Nanobody substitutions against an Actinomycetota ATP-binding protein

The target is an ATP-binding protein from Actinomycetota, possibly a single domain of it.

Target sequence: MEIKIGIQHTARELNLESNLSAEEVEAAVAAALKDGGVLTLADEKDRKVLIPGSKIAYVELGEPTGRRVGFGAI

Starting nanobody: QVQLQESGGGLVQAGGSLRLSCAASGSISRFSVMGWYRQAPGKQREFVAISDGGIAIYAGSVKGRFTISRDNAKNTVYLQMNSLEPEDTAVYYCNVRNSRGDYWGQGTQVTVSA

In silico complex, binder last:
Amino acid sequence: MEIKIGIQHTARELNLESNLSAEEVEAAVAAALKDGGVLTLADEKDRKVLIPGSKIAYVELGEPTGRRVGFGAI
Amino acid sequence: QVQLQESGGGLVQAGGSLRLSCAASGSISRFSVMGWYRQAPGKQREFVAISDGGIAIYAGSVKGRFTISRDNAKNTVYLQMNSLEPEDTAVYYCNVRNSRGDYWGQGTQVTVSA
């Protein structure tokens, strides 16, 4: 599943591919937003992303496995 | 194929503890996610706890009472369940995942009596 994380005060969006379900990601985000927590996620290659909950603008959950984009994609 | 062997379920009184184990074997031996779901009678299967790349994620209802750990060398995940309540009564399913597949155990019954 692709996870996109928007960061406050920047146009940069973090992307990671995860084997987590949407429910599991939602639980991690909810915990991070409580009490000034930190969102910590790993991708399929164990790369870790740590984002203070106070700096998260949004989290977008994509379809499992990469989604084909229309024109120019296979 | 992946085979999952769950153990550690049983009957326990409220306030008690149990430790679940799940060993994964087969042709695929690496999993980024290993963890536990549960299903009570008449309810949908729900997320309990998972370990992804050494990061533990818990459902809110079990946070602080349950602890997940794993041994990557043995492809084994553990769930330490403390301060058990009757509402924790369910079949607990081991779940393991990687980029190639999502695999489920047969389930182990946990019953918490008042």

All structures and binding effects described here are computed predictions, not measurements.

Round 1 tries I57L+R97F, which is predicted to diminish binding greatly. In the starting nanobody, Ile57 of CDR2 rests against target Leu20, Ala27 and Ala28, while Arg97 of CDR3 hydrogen-bonds to the backbone of target Asn19 and forms a salt bridge with Glu24. Phenylalanine can make neither polar interaction, a plausible cause, but the variant cannot be placed reliably on the target. The starting design remains the incumbent, meaning the best so far.

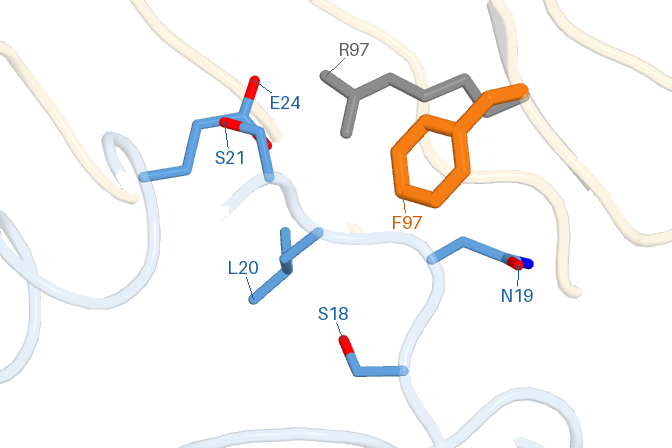
R97F overlaid on the earlier pose near target Asn19 and Glu24, with the old side chain gray, the new one orange and target residues blue. The close-ups each come from a single predicted structure, whose polar contacts are dashed; the description keeps to bonds found in a majority of the models.

Round 2 tests I50L+S99F, and predicted affinity decreases sharply. Binder Ile50 in CDR2 lies against target Leu20 and Glu24, whereas binder Ser99 in CDR3 only grazes target Asn19 and Glu44. Different branching or added bulk could spoil the fit, but there is no trustworthy model of the new complex to check. Both substitutions are dropped.

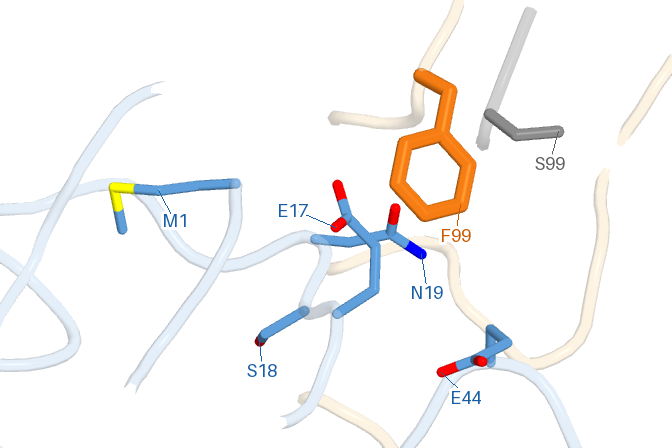
S99F near target Glu17, Asn19 and Glu44.

In round 3, I50V+G53S is predicted to boost binding and becomes the incumbent. The smaller binder Val50 keeps target Glu24 but lets go of Leu20. Binder Gly53 in CDR2 hardly reaches the target, while serine there hydrogen-bonds to target Asp46 and uses its backbone to bond to Lys48. These new bonds are a likely source of the gain, though valine may contribute.

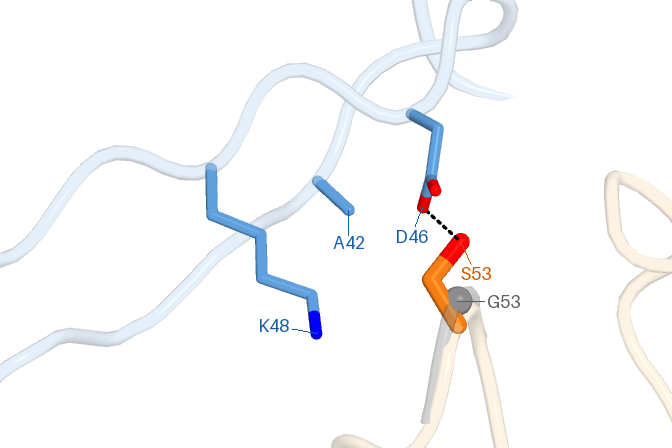
G53S beside target Ala42, Asp46 and Lys48.

Round 4 brings R30S+D102S and leaves predicted affinity about the same, so the incumbent stays. Replacing binder Arg30 in CDR1 removes a salt bridge to target Asp46, and binder Ser53 loses its backbone bond to target Lys48. Position 102 in CDR3 makes no lasting contact either way. The bridge appears dispensable, as solvent-exposed ion pairs often are.

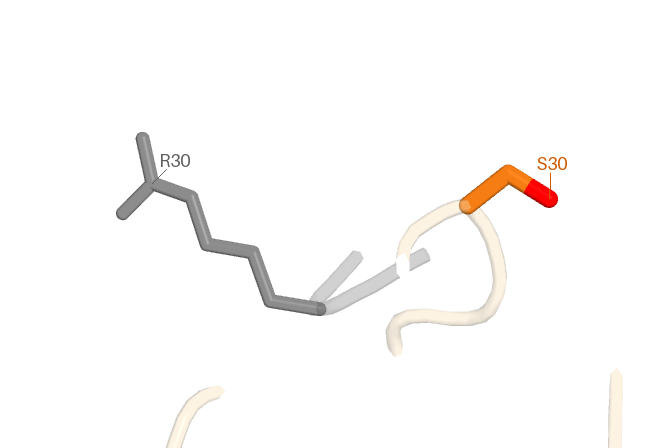
R30S with the old binder overlaid on the new pose and no target residue close enough to draw.

With F31I+D52N in round 5, predicted affinity increases, and both substitutions are kept. Binder Phe31 in CDR1 touches target Glu44, Lys45 and Asp46, and isoleucine retains the two acidic partners. Position 52 in CDR2 contacts target Leu20 before and after. The contacts show no obvious gain, but binder Asp52 sits near target Asp46 in the starting model, so removing its negative charge may ease repulsion.

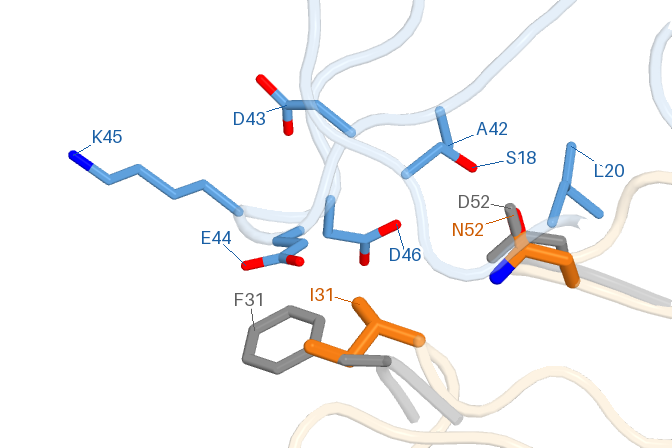
F31I+D52N near target Leu20, Glu44, Lys45 and Asp46.

Round 6 combines R30T+V33W+S53G+Y58L, which is predicted to diminish binding and is set aside. In CDR1, Trp33 adds target Ala42 to valine's contacts with Asn19 and Leu20, while binder position 58 stays peripheral. Binder Gly53 gives up serine's bonds to target Asp46 and Lys48, and binder positions 30 and 31 also lose Asp46. Releasing this target loop may outweigh the extra packing.

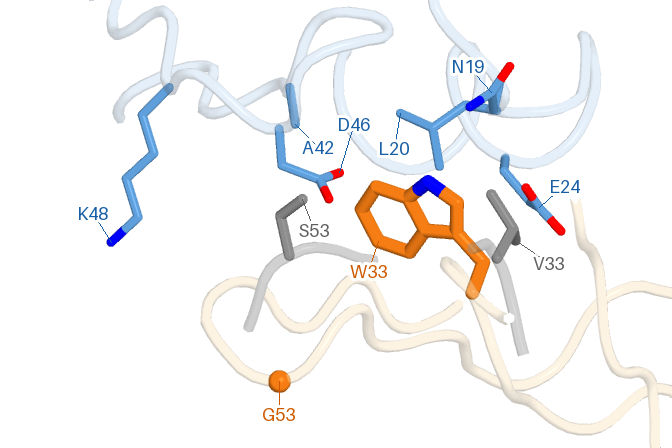
V33W+S53G with target Asn19, Leu20, Ala42, Asp46 and Lys48.

Round 7 introduces R30N+V33I+I55L+N98A, and predicted affinity decreases. Binder Ile55 in CDR2 lies across target Thr40, Leu41, Ala42 and Lys48, but leucine misses Ala42. On the binder, Ile33 keeps valine's partners, Ala98 loses a marginal contact, and positions 30 and 31 again release target Asp46. A new hydrogen bond from binder Ser32 to target Asn19 apparently cannot offset these scattered losses. The incumbent holds.

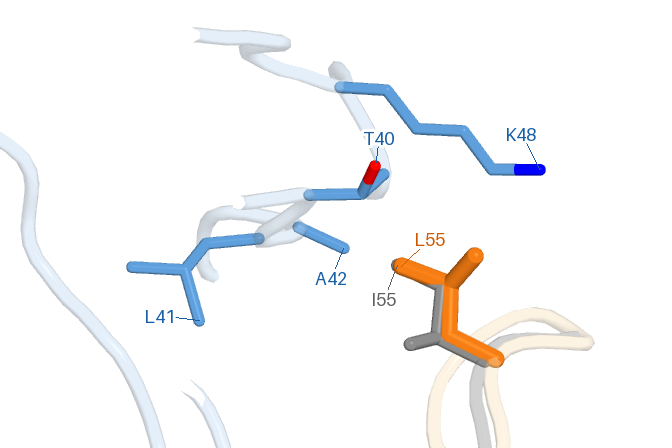
I55L against target Thr40, Leu41, Ala42 and Lys48.

In round 8, V33I+S53M+I55Q+I57M is predicted to diminish binding severely and is discarded. Binder Met53 gains packing but cannot reproduce serine's hydrogen bond to target Asp46, which binder Arg30 also loses. Binder Gln55 bonds to the backbone of target Thr40 but abandons Leu41, Ala42 and Lys48. Binder Ile33 and Met57 keep the old partners, with methionine adding target Glu24, so positions 53 and 55 are reasonable suspects.

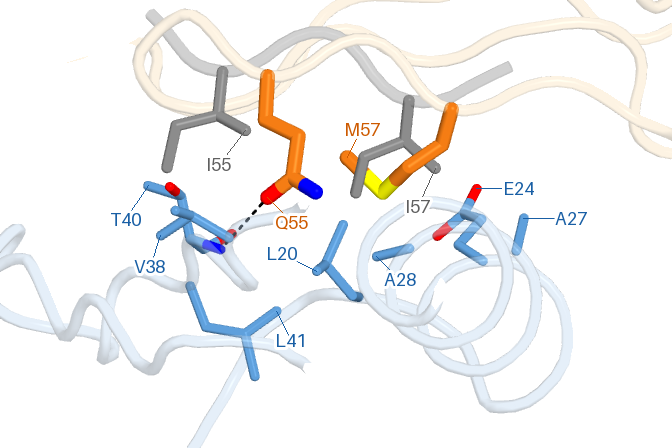
I55Q+I57M near target Leu20, Glu24, Ala27 and Thr40.

Round 9 pairs V50H+I57F, and predicted affinity decreases steeply, leaving the incumbent in place. Binder Val50 and Ile57 meet the target helix carrying Glu24, Ala27 and Ala28. Rigid rings may not fit where these compact aliphatic side chains do, although the variant has no dependable binding pose to confirm it.

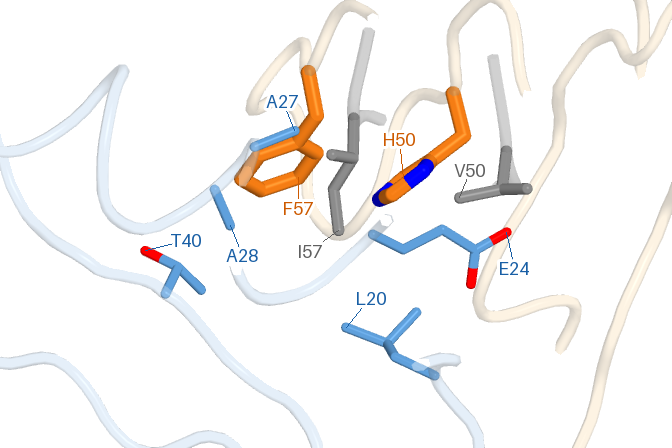
V50H+I57F near target Leu20, Glu24, Ala27 and Ala28.

Round 10 tries I57E+S99A, which is predicted to diminish binding greatly and is not kept. Again the new complex cannot be modelled with confidence. Binder Ser99 has only a glancing contact with target Asn19 to lose, so the likelier problem is glutamate, which would bring a charge against the nonpolar target patch of Leu20, Ala27 and Ala28, close to acidic Glu23 and Glu24.

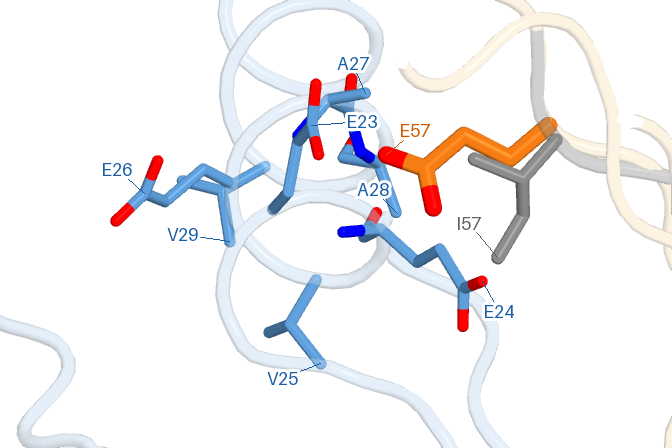
I57E overlaid on the earlier pose beside target Glu23, Glu24, Ala27 and Ala28.

With I31L+V33L in round 11, predicted affinity decreases sharply and the incumbent stays. Binder Leu31 keeps target Asp46 but loses Glu44, and binder Leu33 still meets target Asn19 and Leu20. However, the nanobody shifts, and its framework Tyr37 loses a hydrogen bond to target Ser21. Even conservative changes in side-chain shape seem able to disturb contacts elsewhere.

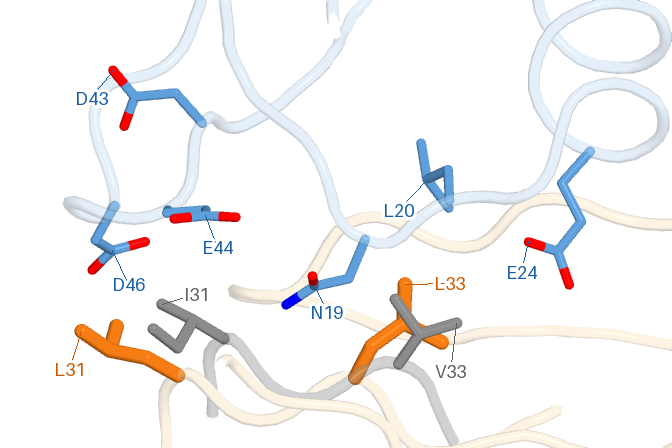
I31L+V33L with target Asn19, Leu20, Glu44 and Asp46.

Round 12 tests S53V+S99T, which is predicted to diminish binding and is dropped. Binder Val53 touches target Ala42 but forfeits the bonds to Asp46 and Lys48. Binder Thr99 remains marginal, and the backbone of binder Ile31 gains a bond to target Asn19. As in rounds 6 and 8, losing the small hydroxyl side chain that suits the target carboxylate is a plausible explanation.

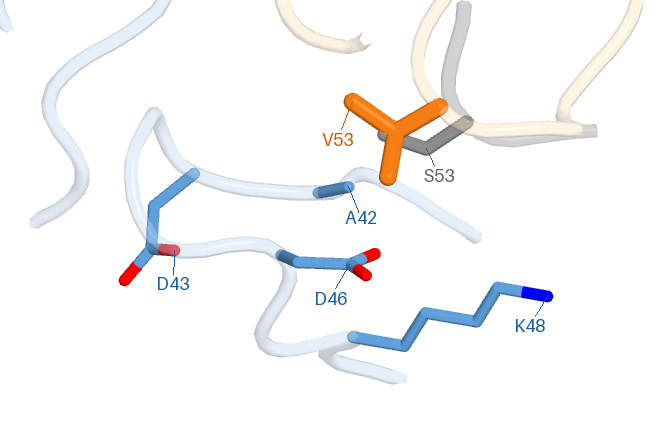
S53V beside target Ala42, Asp46 and Lys48.

Round 13 combines I31F+S32N+A56P+D102S, and predicted affinity increases, making this the incumbent. Binder Ser32 in CDR1 has no stable contact beforehand, but the longer asparagine, whose amide both donates and accepts, hydrogen-bonds to target Asn19, Asp46 and the Glu44 backbone, and also packs against Glu44. Binder Asn52 gains packing and a bond to the backbone at target Ala42, while binder Arg30 loses its salt bridge. The binder's Phe31, Pro56 and Ser102 make no persistent contacts, so Asn32 is the most visible contributor, though the others could act through loop shape.

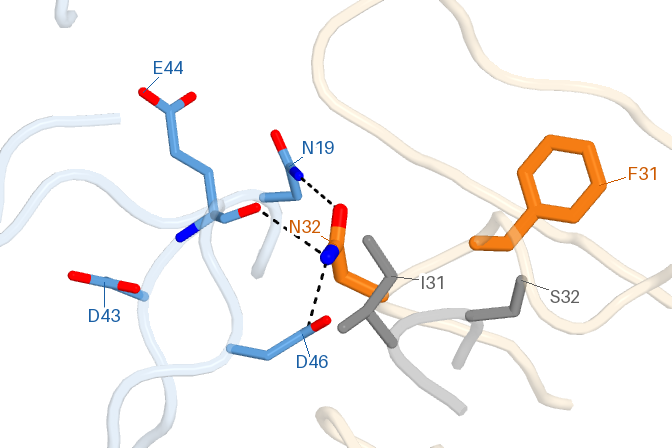
I31F+S32N near target Asn19, Glu44 and Asp46.

In round 14, N52I+I57Y+R97H+R100V is predicted to diminish binding severely and is rejected. Binder Ile52 loses the bond to the target Ala42 backbone. Binder His97 hydrogen-bonds to target Glu24 but lacks arginine's salt bridge and its bond to Asn19, while binder position 100 stays out of contact. The nanobody moves, and its Asn32 leaves target Asn19 and Glu44. Binder Tyr57 trades target Leu20 for Ala31 and bonds to Thr40, which apparently cannot compensate.

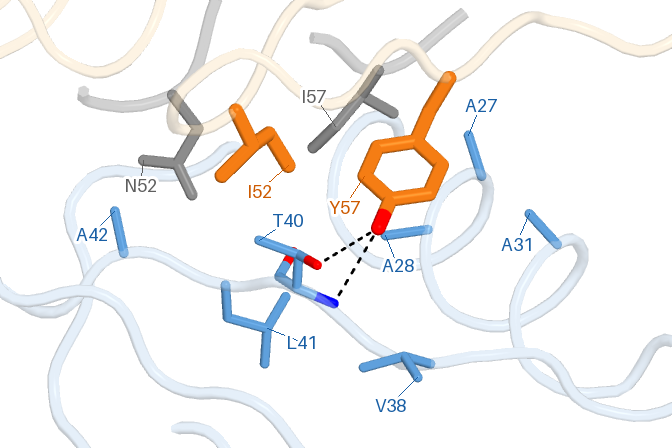
N52I+I57Y near target Ala27, Ala31, Thr40 and Ala42.

Round 15 brings V33Y+N52Y, and predicted affinity decreases greatly, so neither is kept. Binder Tyr33 gains a hydrogen bond to target Glu24 but leaves Asn19, and binder Tyr52 adds one to target Ser18 while retaining asparagine's contacts. Meanwhile, binder Asn32 loses target Glu44, and binder Val50 loses target Glu24. The large rings may make their bonds at their neighbours' expense.

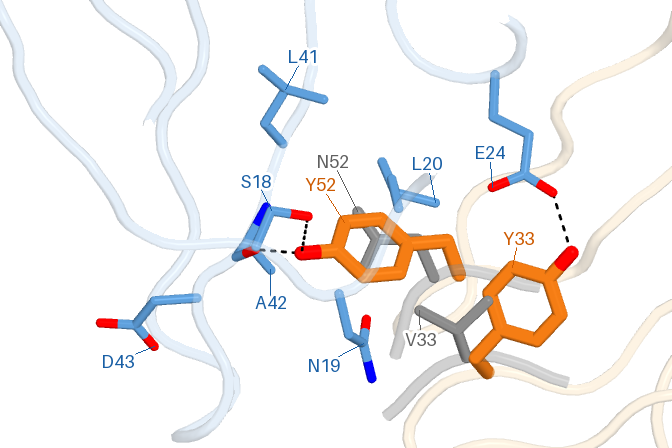
V33Y+N52Y with target Ser18, Leu20, Glu24 and Ala42.

Round 16 restores two starting residues with V50I+N52D, which is predicted to diminish binding sharply and is discarded. Binder Ile50 touches target Glu24 just as valine does. Binder Asp52 keeps target Leu20 but loses Ala42, and binder Asn32 loses target Glu44. Aspartate lacks the amide's hydrogen-bond donor and adds charge near an acidic stretch of the target. That reading agrees with round 5, though neither round isolates it.

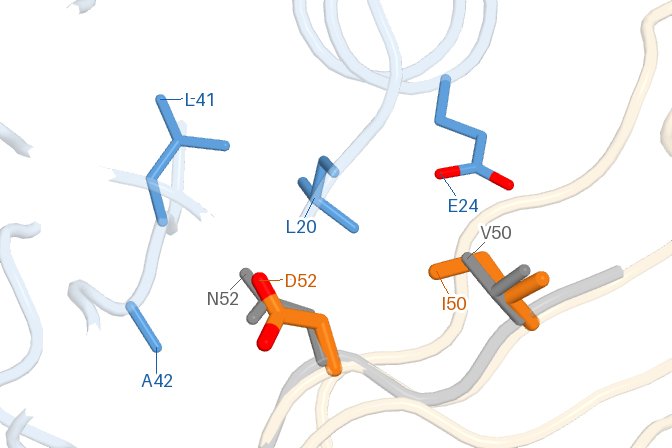
V50I+N52D near target Leu20, Glu24 and Ala42.

The best design overall comes from round 13 and carries S32N+I50V+D52N+G53S+A56P+D102S. Its predicted binding is far better than that of the starting nanobody, with moderate confidence in the modelled interface.

Final nanobody: QVQLQESGGGLVQAGGSLRLSCAASGSISRFNVMGWYRQAPGKQREFVAVSNSGIPIYAGSVKGRFTISRDNAKNTVYLQMNSLEPEDTAVYYCNVRNSRGSYWGQGTQVTVSA

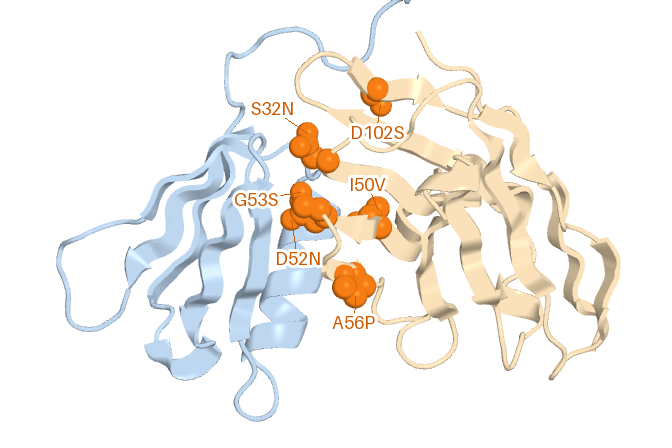
The whole final complex, with the target pale blue, the binder pale orange and side chains that differ from the start as orange spheres.

Against this target, the predictions favor small, neutral hydrogen-bonding side chains facing Asn19 and the stretch from Ala42 to Asp46, supplied by binder Asn32, Asn52 and Ser53. They favor compact, beta-branched hydrophobic residues for packing: binder Val33 and Ile57 around target Leu20, with Ile57 also covering the helix alanines, binder Val50 against target Glu24, and binder Ile55 across target Thr40, Leu41 and Lys48. The binder's Arg97 and framework Tyr37 provide a positive charge and a hydroxyl for target Glu24, and its Phe47 lies along the same helix, although those framework residues are never varied.

The predictions disfavor acidic residues at binder positions 52 and 57, extra bulk at 33, 50, 52 and 57, and replacement of Ser53, Ile55 or Arg97, while positions 30 and 102 look tolerant. Since substitutions always come in groups, these preferences are inferences. Overall, added polar contacts are favored when they leave the existing close fit intact.